# Side-chain replacements in a minibinder against a bacteriophage protein

The target is a bacteriophage protein.

Target sequence: MNEITTMPELEACGWFVRTKRTDVDPSGLLVADCSAANDRGSMLATLFAASPNMAEILEIVAADADAGTIMLTSGVRLAIDAALIKAGRKKAPEPVRHFTINGGV

Starting binder sequence: GTEEINKTAEEILKILEGYPDKEDPDRLNALILAKMVLASKDPRHKLIWFRALIRSFGRFQRSARRKAQ

Here is the predicted structure of the unmutated complex.
């Protein structure tokens, strides 16, 4: 089941975000229409098209930190985790279980 | 069908190419979409681009009419 984890690369096309064009798909698939943002629309489309790449890099950095290959300050690691959670790429931590004697058990 | 979609996109493209204000943002927006409809080989992708084109061209037409008043 690779379809969810192997999304086609995205690119900006003016005010629009599309999947990357290929010989078999020369227009790509329209993913987002940023034209309602007027003057900011093309900038937003560019940012949004890059967002999966940015999220992937953050995931790699976090994995390298977990493996001990690199060192991150705790503040930087918390910021990475928050960004990935906001993007839906990481599950939010469970709440602390100190509101009852056995944490709700 | 696909033939009707392509014909409509070509008509829209011709209208946009002939419009005197070449830098009108609504024109440029619709122009991109018309080109994507015509370039698309996958009928589902073509339809999605086409729906976007119809919305964008409507916006262009309303804007163009206001500027002519």
């Amino acid at each position: 089941m690779n379809e969810i984890t192997t999304m086609p690369e995205l690119e900006a096309c003016g005010w629009f975000v599309r999947t990357k064009r290929t010989d078999v798909d020369p227009s790509g698939l329209l993913v987002a229409d940023c034209s309602a943002a007027n003057d900011r629309g093309s900038m937003l489309a560019t940012l949004f098209a890059a967002s999966p790449n940015m999220a992937e890099i953050l995931e790699i950095v976090a994995a390298d930190a977990d493996a001990g290959t690199i060192m991150l300050t705790s503040g930087v690691r918390l910021a990475i985790d928050a960004a990935l959670i906001k993007a839906g790429r990481k599950k939010a931590p469970e709440p602390v279980r100190h509101f009852t004697i056995n944490g709700g058990v | 069908g696909t033939e009707e979609i392509n014909k409509t996109a070509e008509e829209i493209l011709k209208i946009l190419e002939g419009y005197p204000d070449k830098e009108d943002p609504d024109r440029l927006n619709a122009l991109i979409l018309a080109k994507m409809v015509l370039a698309s080989k996958d009928p589902r992708h073509k339809l999605i681009w086409f729906r976007a084109l119809i919305r964008s061209f409507g916006r262009f037409q309303r804007s163009a009419r206001r500027k002519a008043q």

All structures and binding outcomes described here come from calculation, and none has been measured.

## Helices 2 and 3 at the target surface

Design 1 introduces I32->W + H45->R into the starting binder, which is the first template (the best design so far). Binder I32, in helix 2, lies against target W15 and F16, while H45, in helix 3, hydrogen-bonds to target D25 and touches L29. Predicted affinity falls sharply, and the template is kept. The variant has no reliable placement on the target. Tryptophan may crowd the aromatic pair, or arginine may be too long for the histidine's site, but the effects cannot be separated.

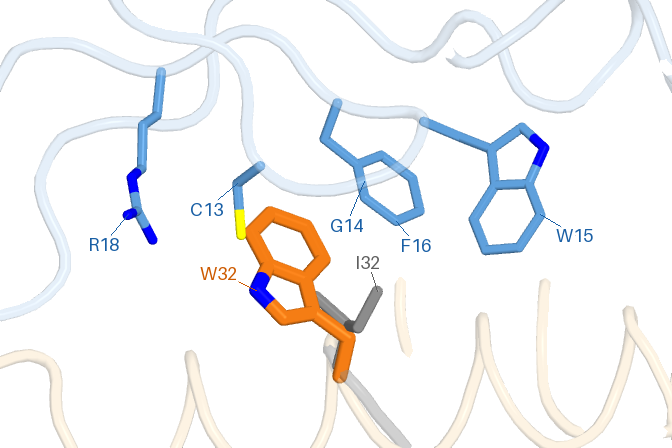
I32->W is overlaid on the template's pose, with the old side chain gray, the new one orange, and target residues including W15, F16 and R18 blue. The close-ups each come from a single predicted structure, whose polar contacts are dashed; the text follows the consensus of the predictions, so the two can differ.

Design 2 makes the replacement M36->E in helix 2, where the methionine rests against target S27. It is predicted to bind far better and becomes the template. E36 forms salt bridges with target R18 and R21, and hydrogen-bonds to S27 through both side chain and backbone. Binder S40 now bonds to target S27 through its backbone instead of its side chain, and binder I48 and W49 lose contact with target L29. The gain probably comes from pairing a carboxylate with positive charges that methionine cannot complement.

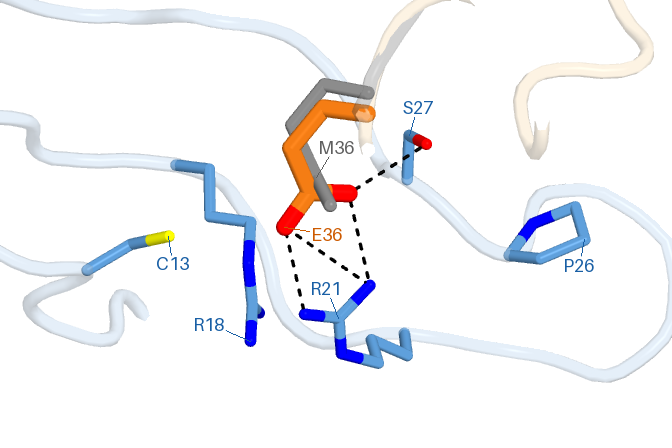
M36->E is shown with target R18, R21, P26 and S27.

Design 3 combines N29->L + H45->M. Binder N29, in helix 2, contacts target W15 and F16, and H45 bonds to target D25. The calculation strongly disfavors the pair and finds no dependable binding mode. Both replacements exchange a polar group for a nonpolar one, and loss of the bond to D25 is one plausible cost.

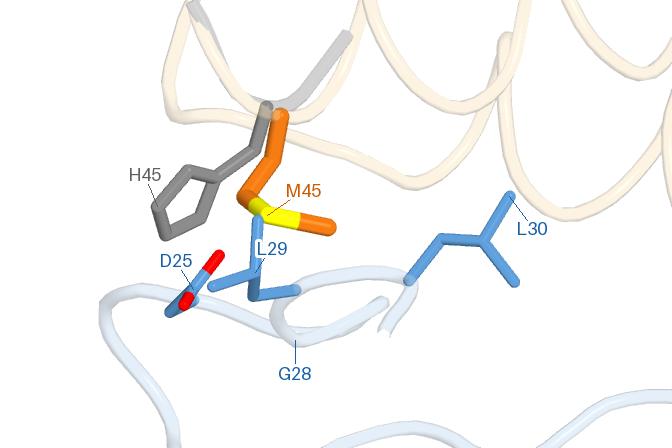
H45->M is overlaid on the template's pose beside target D25, G28, L29 and L30.

## The target loop from D23 to L30

Design 4 carries S40->N in the loop between binder helices 2 and 3, where the serine backbone hydrogen-bonds to target S27. The replacement is predicted to impair binding severely. The modelled complex is too uncertain to yield contacts. Asparagine could in principle keep a backbone bond, so its larger size or different conformational preferences may be responsible.

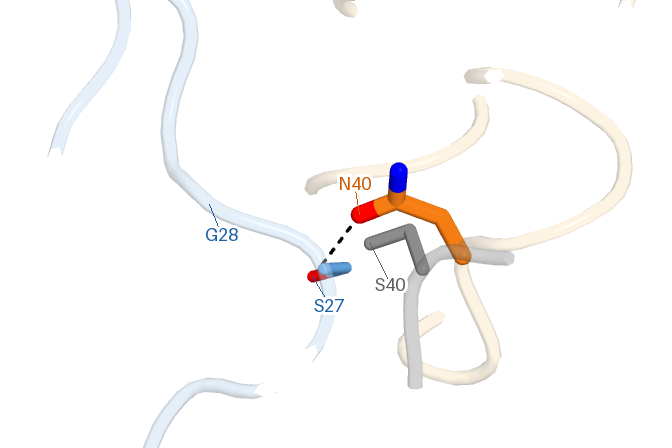
S40->N appears next to target S27 and G28.

In design 5 the replacement is W49->Y, in helix 3. The tryptophan lies against target R18, S27 and L30 and hydrogen-bonds to the backbone of G28. Predicted affinity drops steeply, and no trustworthy pose remains. Tyrosine is aromatic and can donate a hydrogen bond, but it probably cannot match both the breadth of the indole and the position of its NH.

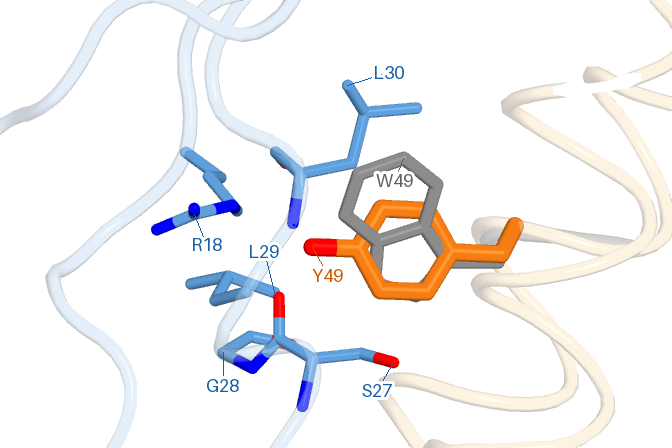
W49->Y is superimposed on the template's pose among target R18, S27, G28 and L30.

Design 6 tests H45->T at the histidine that contacts target D25 and L29. It is far inferior by the score, and its position on the target is unresolved. Threonine is polar, but it may be too short to reach D25, and its branched side chain is less suited to a helix.

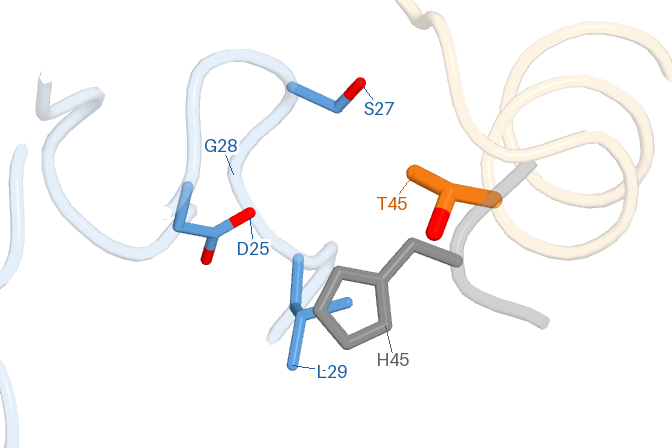
H45->T is shown with target D25, S27, G28 and L29.

Design 7 applies W49->N to the tryptophan that spans target R18, S27, G28 and L30. It is predicted to bind much worse, with no well-defined complex. Asparagine offers an NH donor but little surface, which suggests that a donor alone is insufficient here.

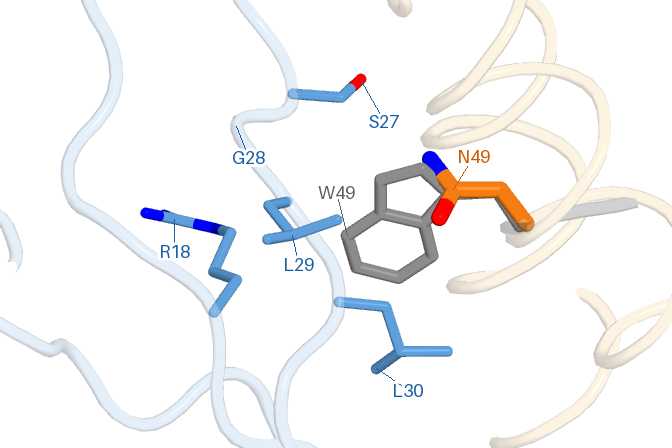
W49->N is overlaid on the template's pose near target R18, S27, G28 and L30.

Design 8 pairs A39->K + H45->S. Binder A39, at the end of helix 2, only grazes target P26 and S27, whereas H45 engages target D25 and L29. Predicted affinity falls a long way, and the new contacts cannot be assigned. Serine may fall short of D25, and lysine adds bulk and positive charge near the target's arginines, so either could contribute.

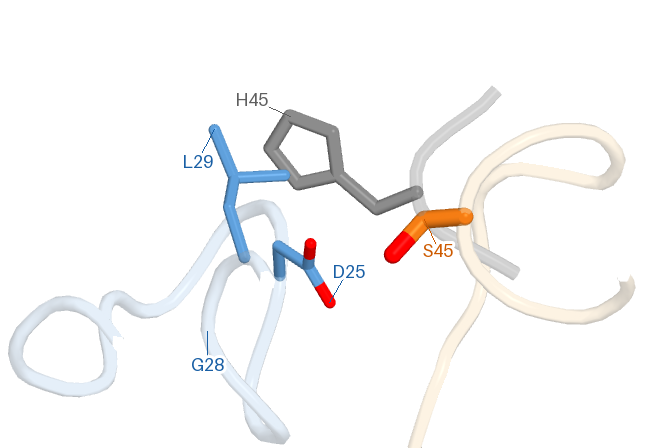
H45->S is drawn beside target D25, G28 and L29.

## Around target F16, R18 and L30

Design 9 introduces L33->M in helix 2, where the leucine sits against target F16. The calculation strongly disfavors it and does not settle on a bound arrangement. The contacts do not explain so large an effect from so mild a change, although flexible methionine may hold the shape of this site less well.

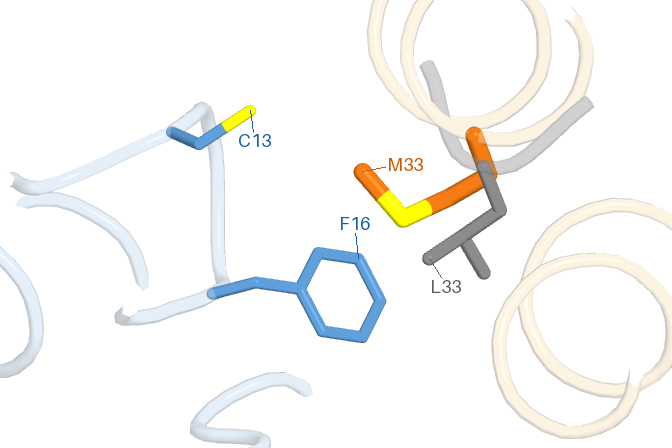
L33->M is shown with target C13 and F16.

Design 10 makes N29->L alone, at the asparagine that adjoins target W15 and F16. This is predicted to impair binding greatly, leaving no credible pose. The replacement is therefore harmful even without H45->M, its partner in design 3. Despite the aromatic surroundings, the position may need a flat, polar amide.

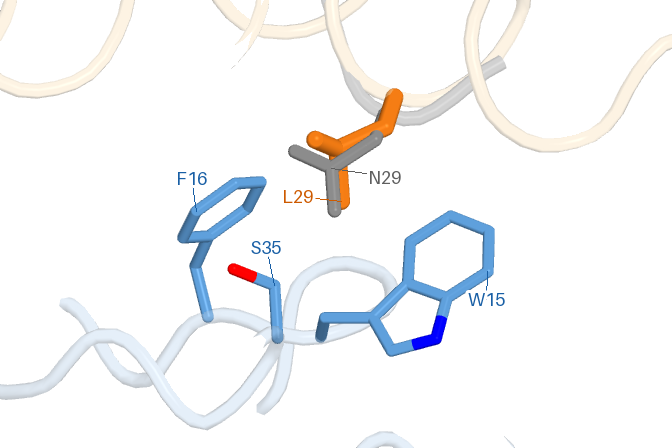
N29->L appears with target W15, F16 and S35.

Design 11 places L33->Y at the leucine facing target F16. By the score it is much inferior to the template, and its docking is uncertain. A second ring might be expected to stack with F16, but tyrosine may be too long and rigid for the space.

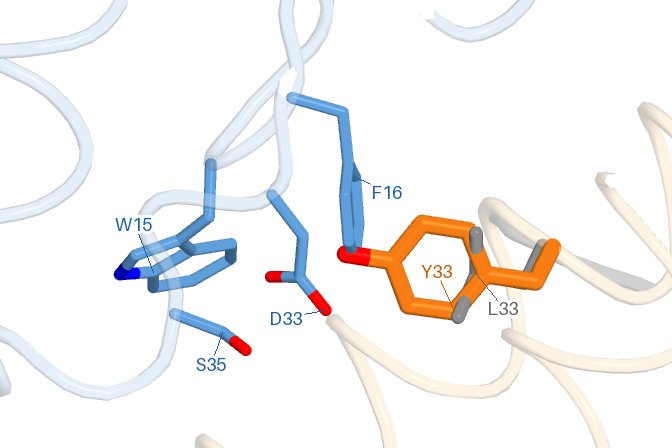
L33->Y is superimposed on the template's pose near target W15, F16, D33 and S35.

Design 12 carries W49->F, replacing the indole that covers target R18, S27 and L30 and bonds to the G28 backbone. Predicted affinity falls markedly, and no reliable interface emerges. Phenylalanine is smaller and has no side-chain donor. Together with the tyrosine and asparagine results, this suggests that the site uses both tryptophan's surface and its NH.

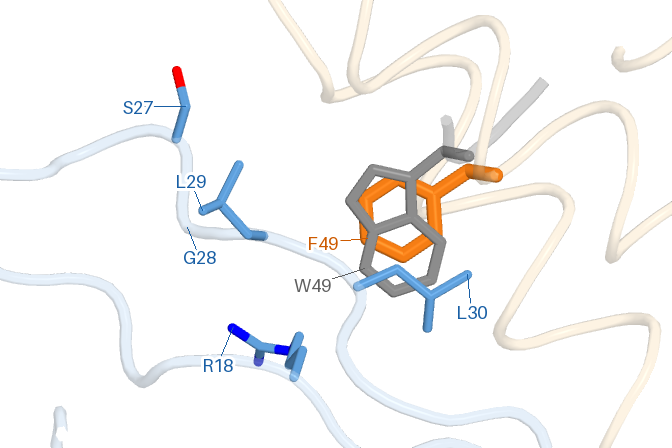
W49->F is drawn among target R18, S27, G28 and L30.

Design 13 combines E36->Y + A52->Y. Binder E36 pairs with target R18 and R21 and bonds to S27, while A52, in helix 3, makes marginal contact with target L30. The combination is predicted to bind far worse and cannot be placed with confidence. Removing the carboxylate probably forfeits the gain of design 2, although bulk at position 52 may also interfere.

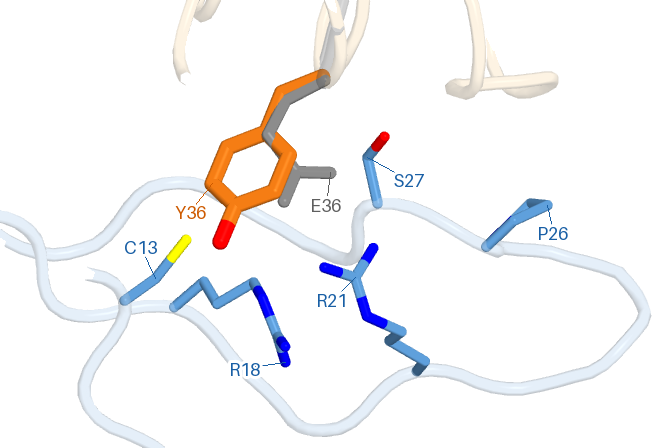
E36->Y is overlaid on the template's pose with target R18, R21, P26 and S27.

In design 14, L33->F replaces the leucine next to target F16. The variant is heavily disfavored by the calculation, and its binding mode is undetermined. Phenylalanine lacks a hydroxyl, so polarity alone is unlikely to explain design 11. The methionine, tyrosine and phenylalanine results all fit a preference for leucine's compact, branched shape.

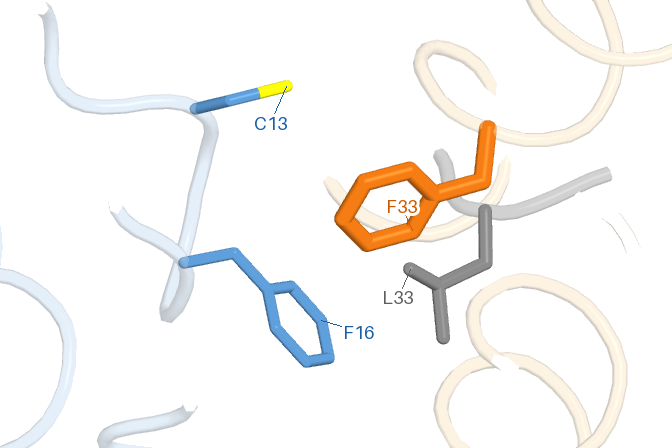
L33->F is shown beside target C13 and F16.

Design 15 joins L33->M + I48->N. Binder L33 touches target F16, and I48, in helix 3, touches target L30. Predicted affinity falls substantially. Here a pose is retained, in which M33 still meets target F16 but N48 only brushes target L29 and L30. Binder I32 loses its contact with F16, while binder R59 gains hydrogen bonds to target N38 and the S35 backbone. These bonds apparently do not offset the poorer nonpolar packing. Because L33->M is already damaging alone, the share due to I48->N is unknown.

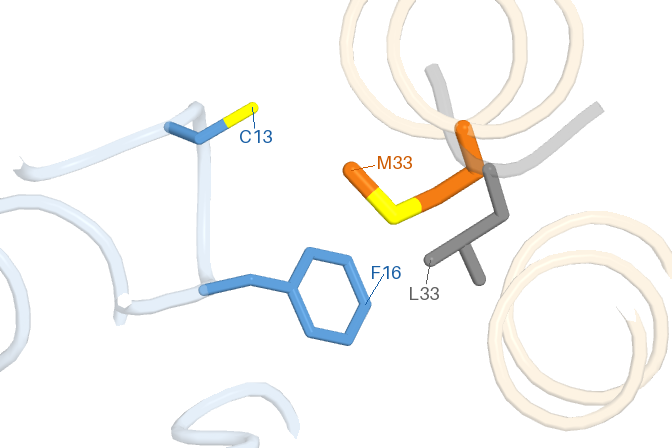
L33->M is drawn with target C13 and F16.

## Target W15, D33 and the loop edge

Design 16 introduces R27->A + S56->L, in helices 2 and 3 respectively. Neither original residue has a persistent contact with the target. Predicted affinity rises sharply, and this design, which retains E36, becomes the template. L56 now rests against target W15, while A27 still has no regular partner. Binder P25 also meets W15, binder N29 gains a hydrogen bond to the W15 backbone, and binder R59 gains one to the target S35 backbone. Leucine plausibly completes a nonpolar cradle for the indole. However, alanine may help by stabilizing helix 2 or removing a charge, and neither replacement is tested alone.

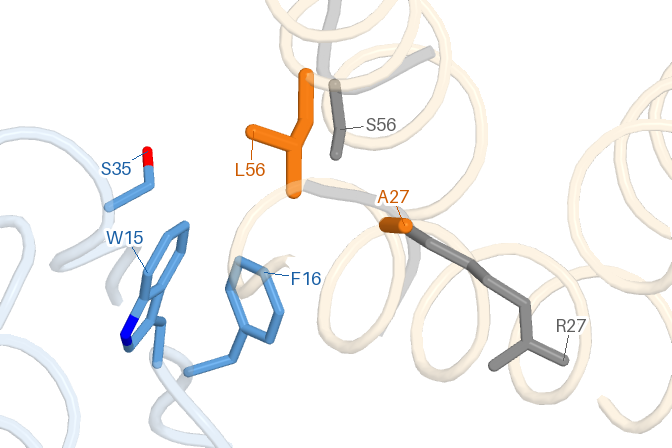
R27->A + S56->L is shown with target W15, F16 and S35.

Design 17 makes A52->G + R55->Y in helix 3. Binder A52 lightly touches target L30 and D33, and R55 forms a salt bridge with target D33. The pair is far inferior by the score and gives no convincing complex. Tyrosine cannot preserve the charge pair, and glycine tends to destabilize helices, so either or both may account for the loss.

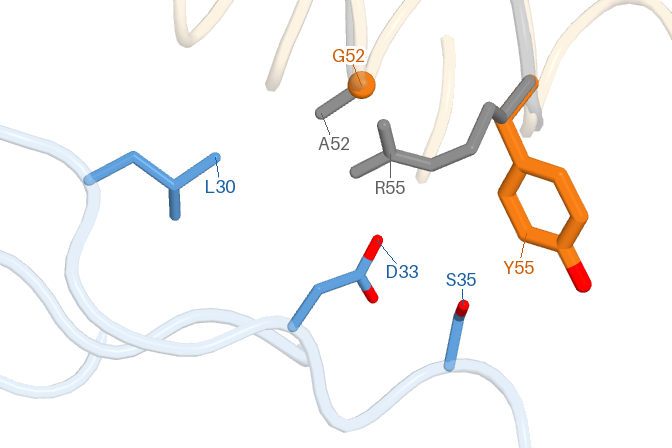
A52->G + R55->Y is overlaid on the template's pose near target L30, D33 and S35.

Design 18 applies N29->L to the current template, in which the asparagine contacts target W15 and F16 and also bonds to the W15 backbone. It is predicted to bind much worse, and the pose becomes uncertain. A leucine side chain cannot make that bond. The same replacement is also disfavored in design 10, before the bond appears, so the amide's shape or polarity probably matters as well.

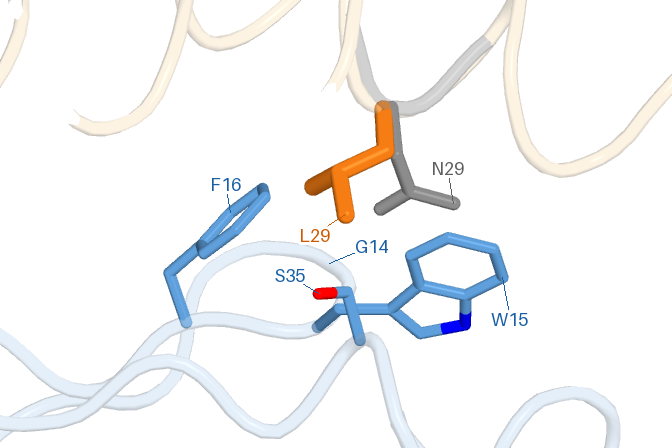
N29->L is superimposed on the template's pose with target G14, W15, F16 and S35.

Design 19 alters the binder loop with S40->E + K41->M. The S40 backbone bonds to target S27, and K41 bonds to the backbone of target D23 and lies along P26. The replacements are predicted to impair binding severely, and no dependable contacts can be read. Methionine lacks lysine's donor group, while glutamate may be too large, as proposed for asparagine, or be repelled by target D23 and D25.

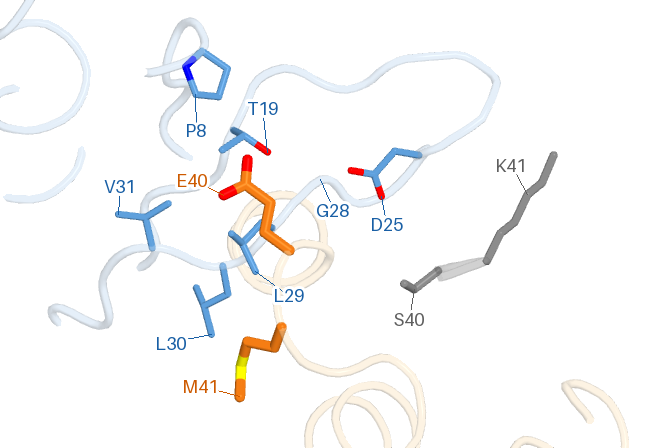
S40->E + K41->M is overlaid on the template's pose with target residues including D25, G28, L29 and L30.

## The whole interface

The best design overall is design 16, which carries R27->A + M36->E + S56->L and is predicted to bind far better than the starting binder.

Final sequence: GTEEINKTAEEILKILEGYPDKEDPDALNALILAKEVLASKDPRHKLIWFRALIRLFGRFQRSARRKAQ

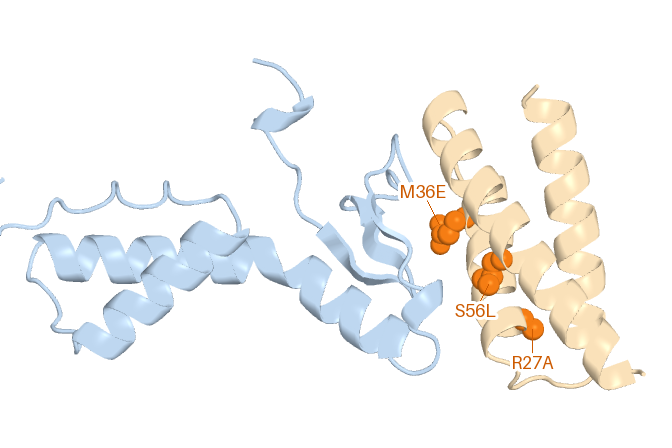
The final complex is shown with the target pale blue, the binder pale orange, and the side chains that differ from the start (A27, E36 and L56) as orange spheres.

The predictions favor a binder that combines charge pairing with closely fitted packing. The clearest single gain is glutamate at binder position 36, which in the confidently modelled final complex pairs with target R18 and bonds to S27. Along the target loop, the calculation prefers tryptophan at binder position 49, for its broad surface and its bond to the G28 backbone, and histidine at 45, facing D25. It also prefers a small serine at 40. Binder K41 and I48 contact the same loop, although each is replaced only in combination.

Around target W15 and F16, the favored surface consists of binder P25, I32, L33 and L56, with the amide of N29 among these nonpolar side chains. The support for L56 is shared with A27. Binder R55 pairs with target D33, and binder R59 bonds to target S35 and N38, though their individual contributions are untested.

The predictions argue against aromatic residues or methionine at binder position 33, leucine at 29, asparagine at 40, threonine at 45 and smaller substitutes for W49. Even conservative replacements at these established contacts are costly. The predicted gains come instead from replacing residues that leave a nearby target charge or aromatic surface without a suitable partner.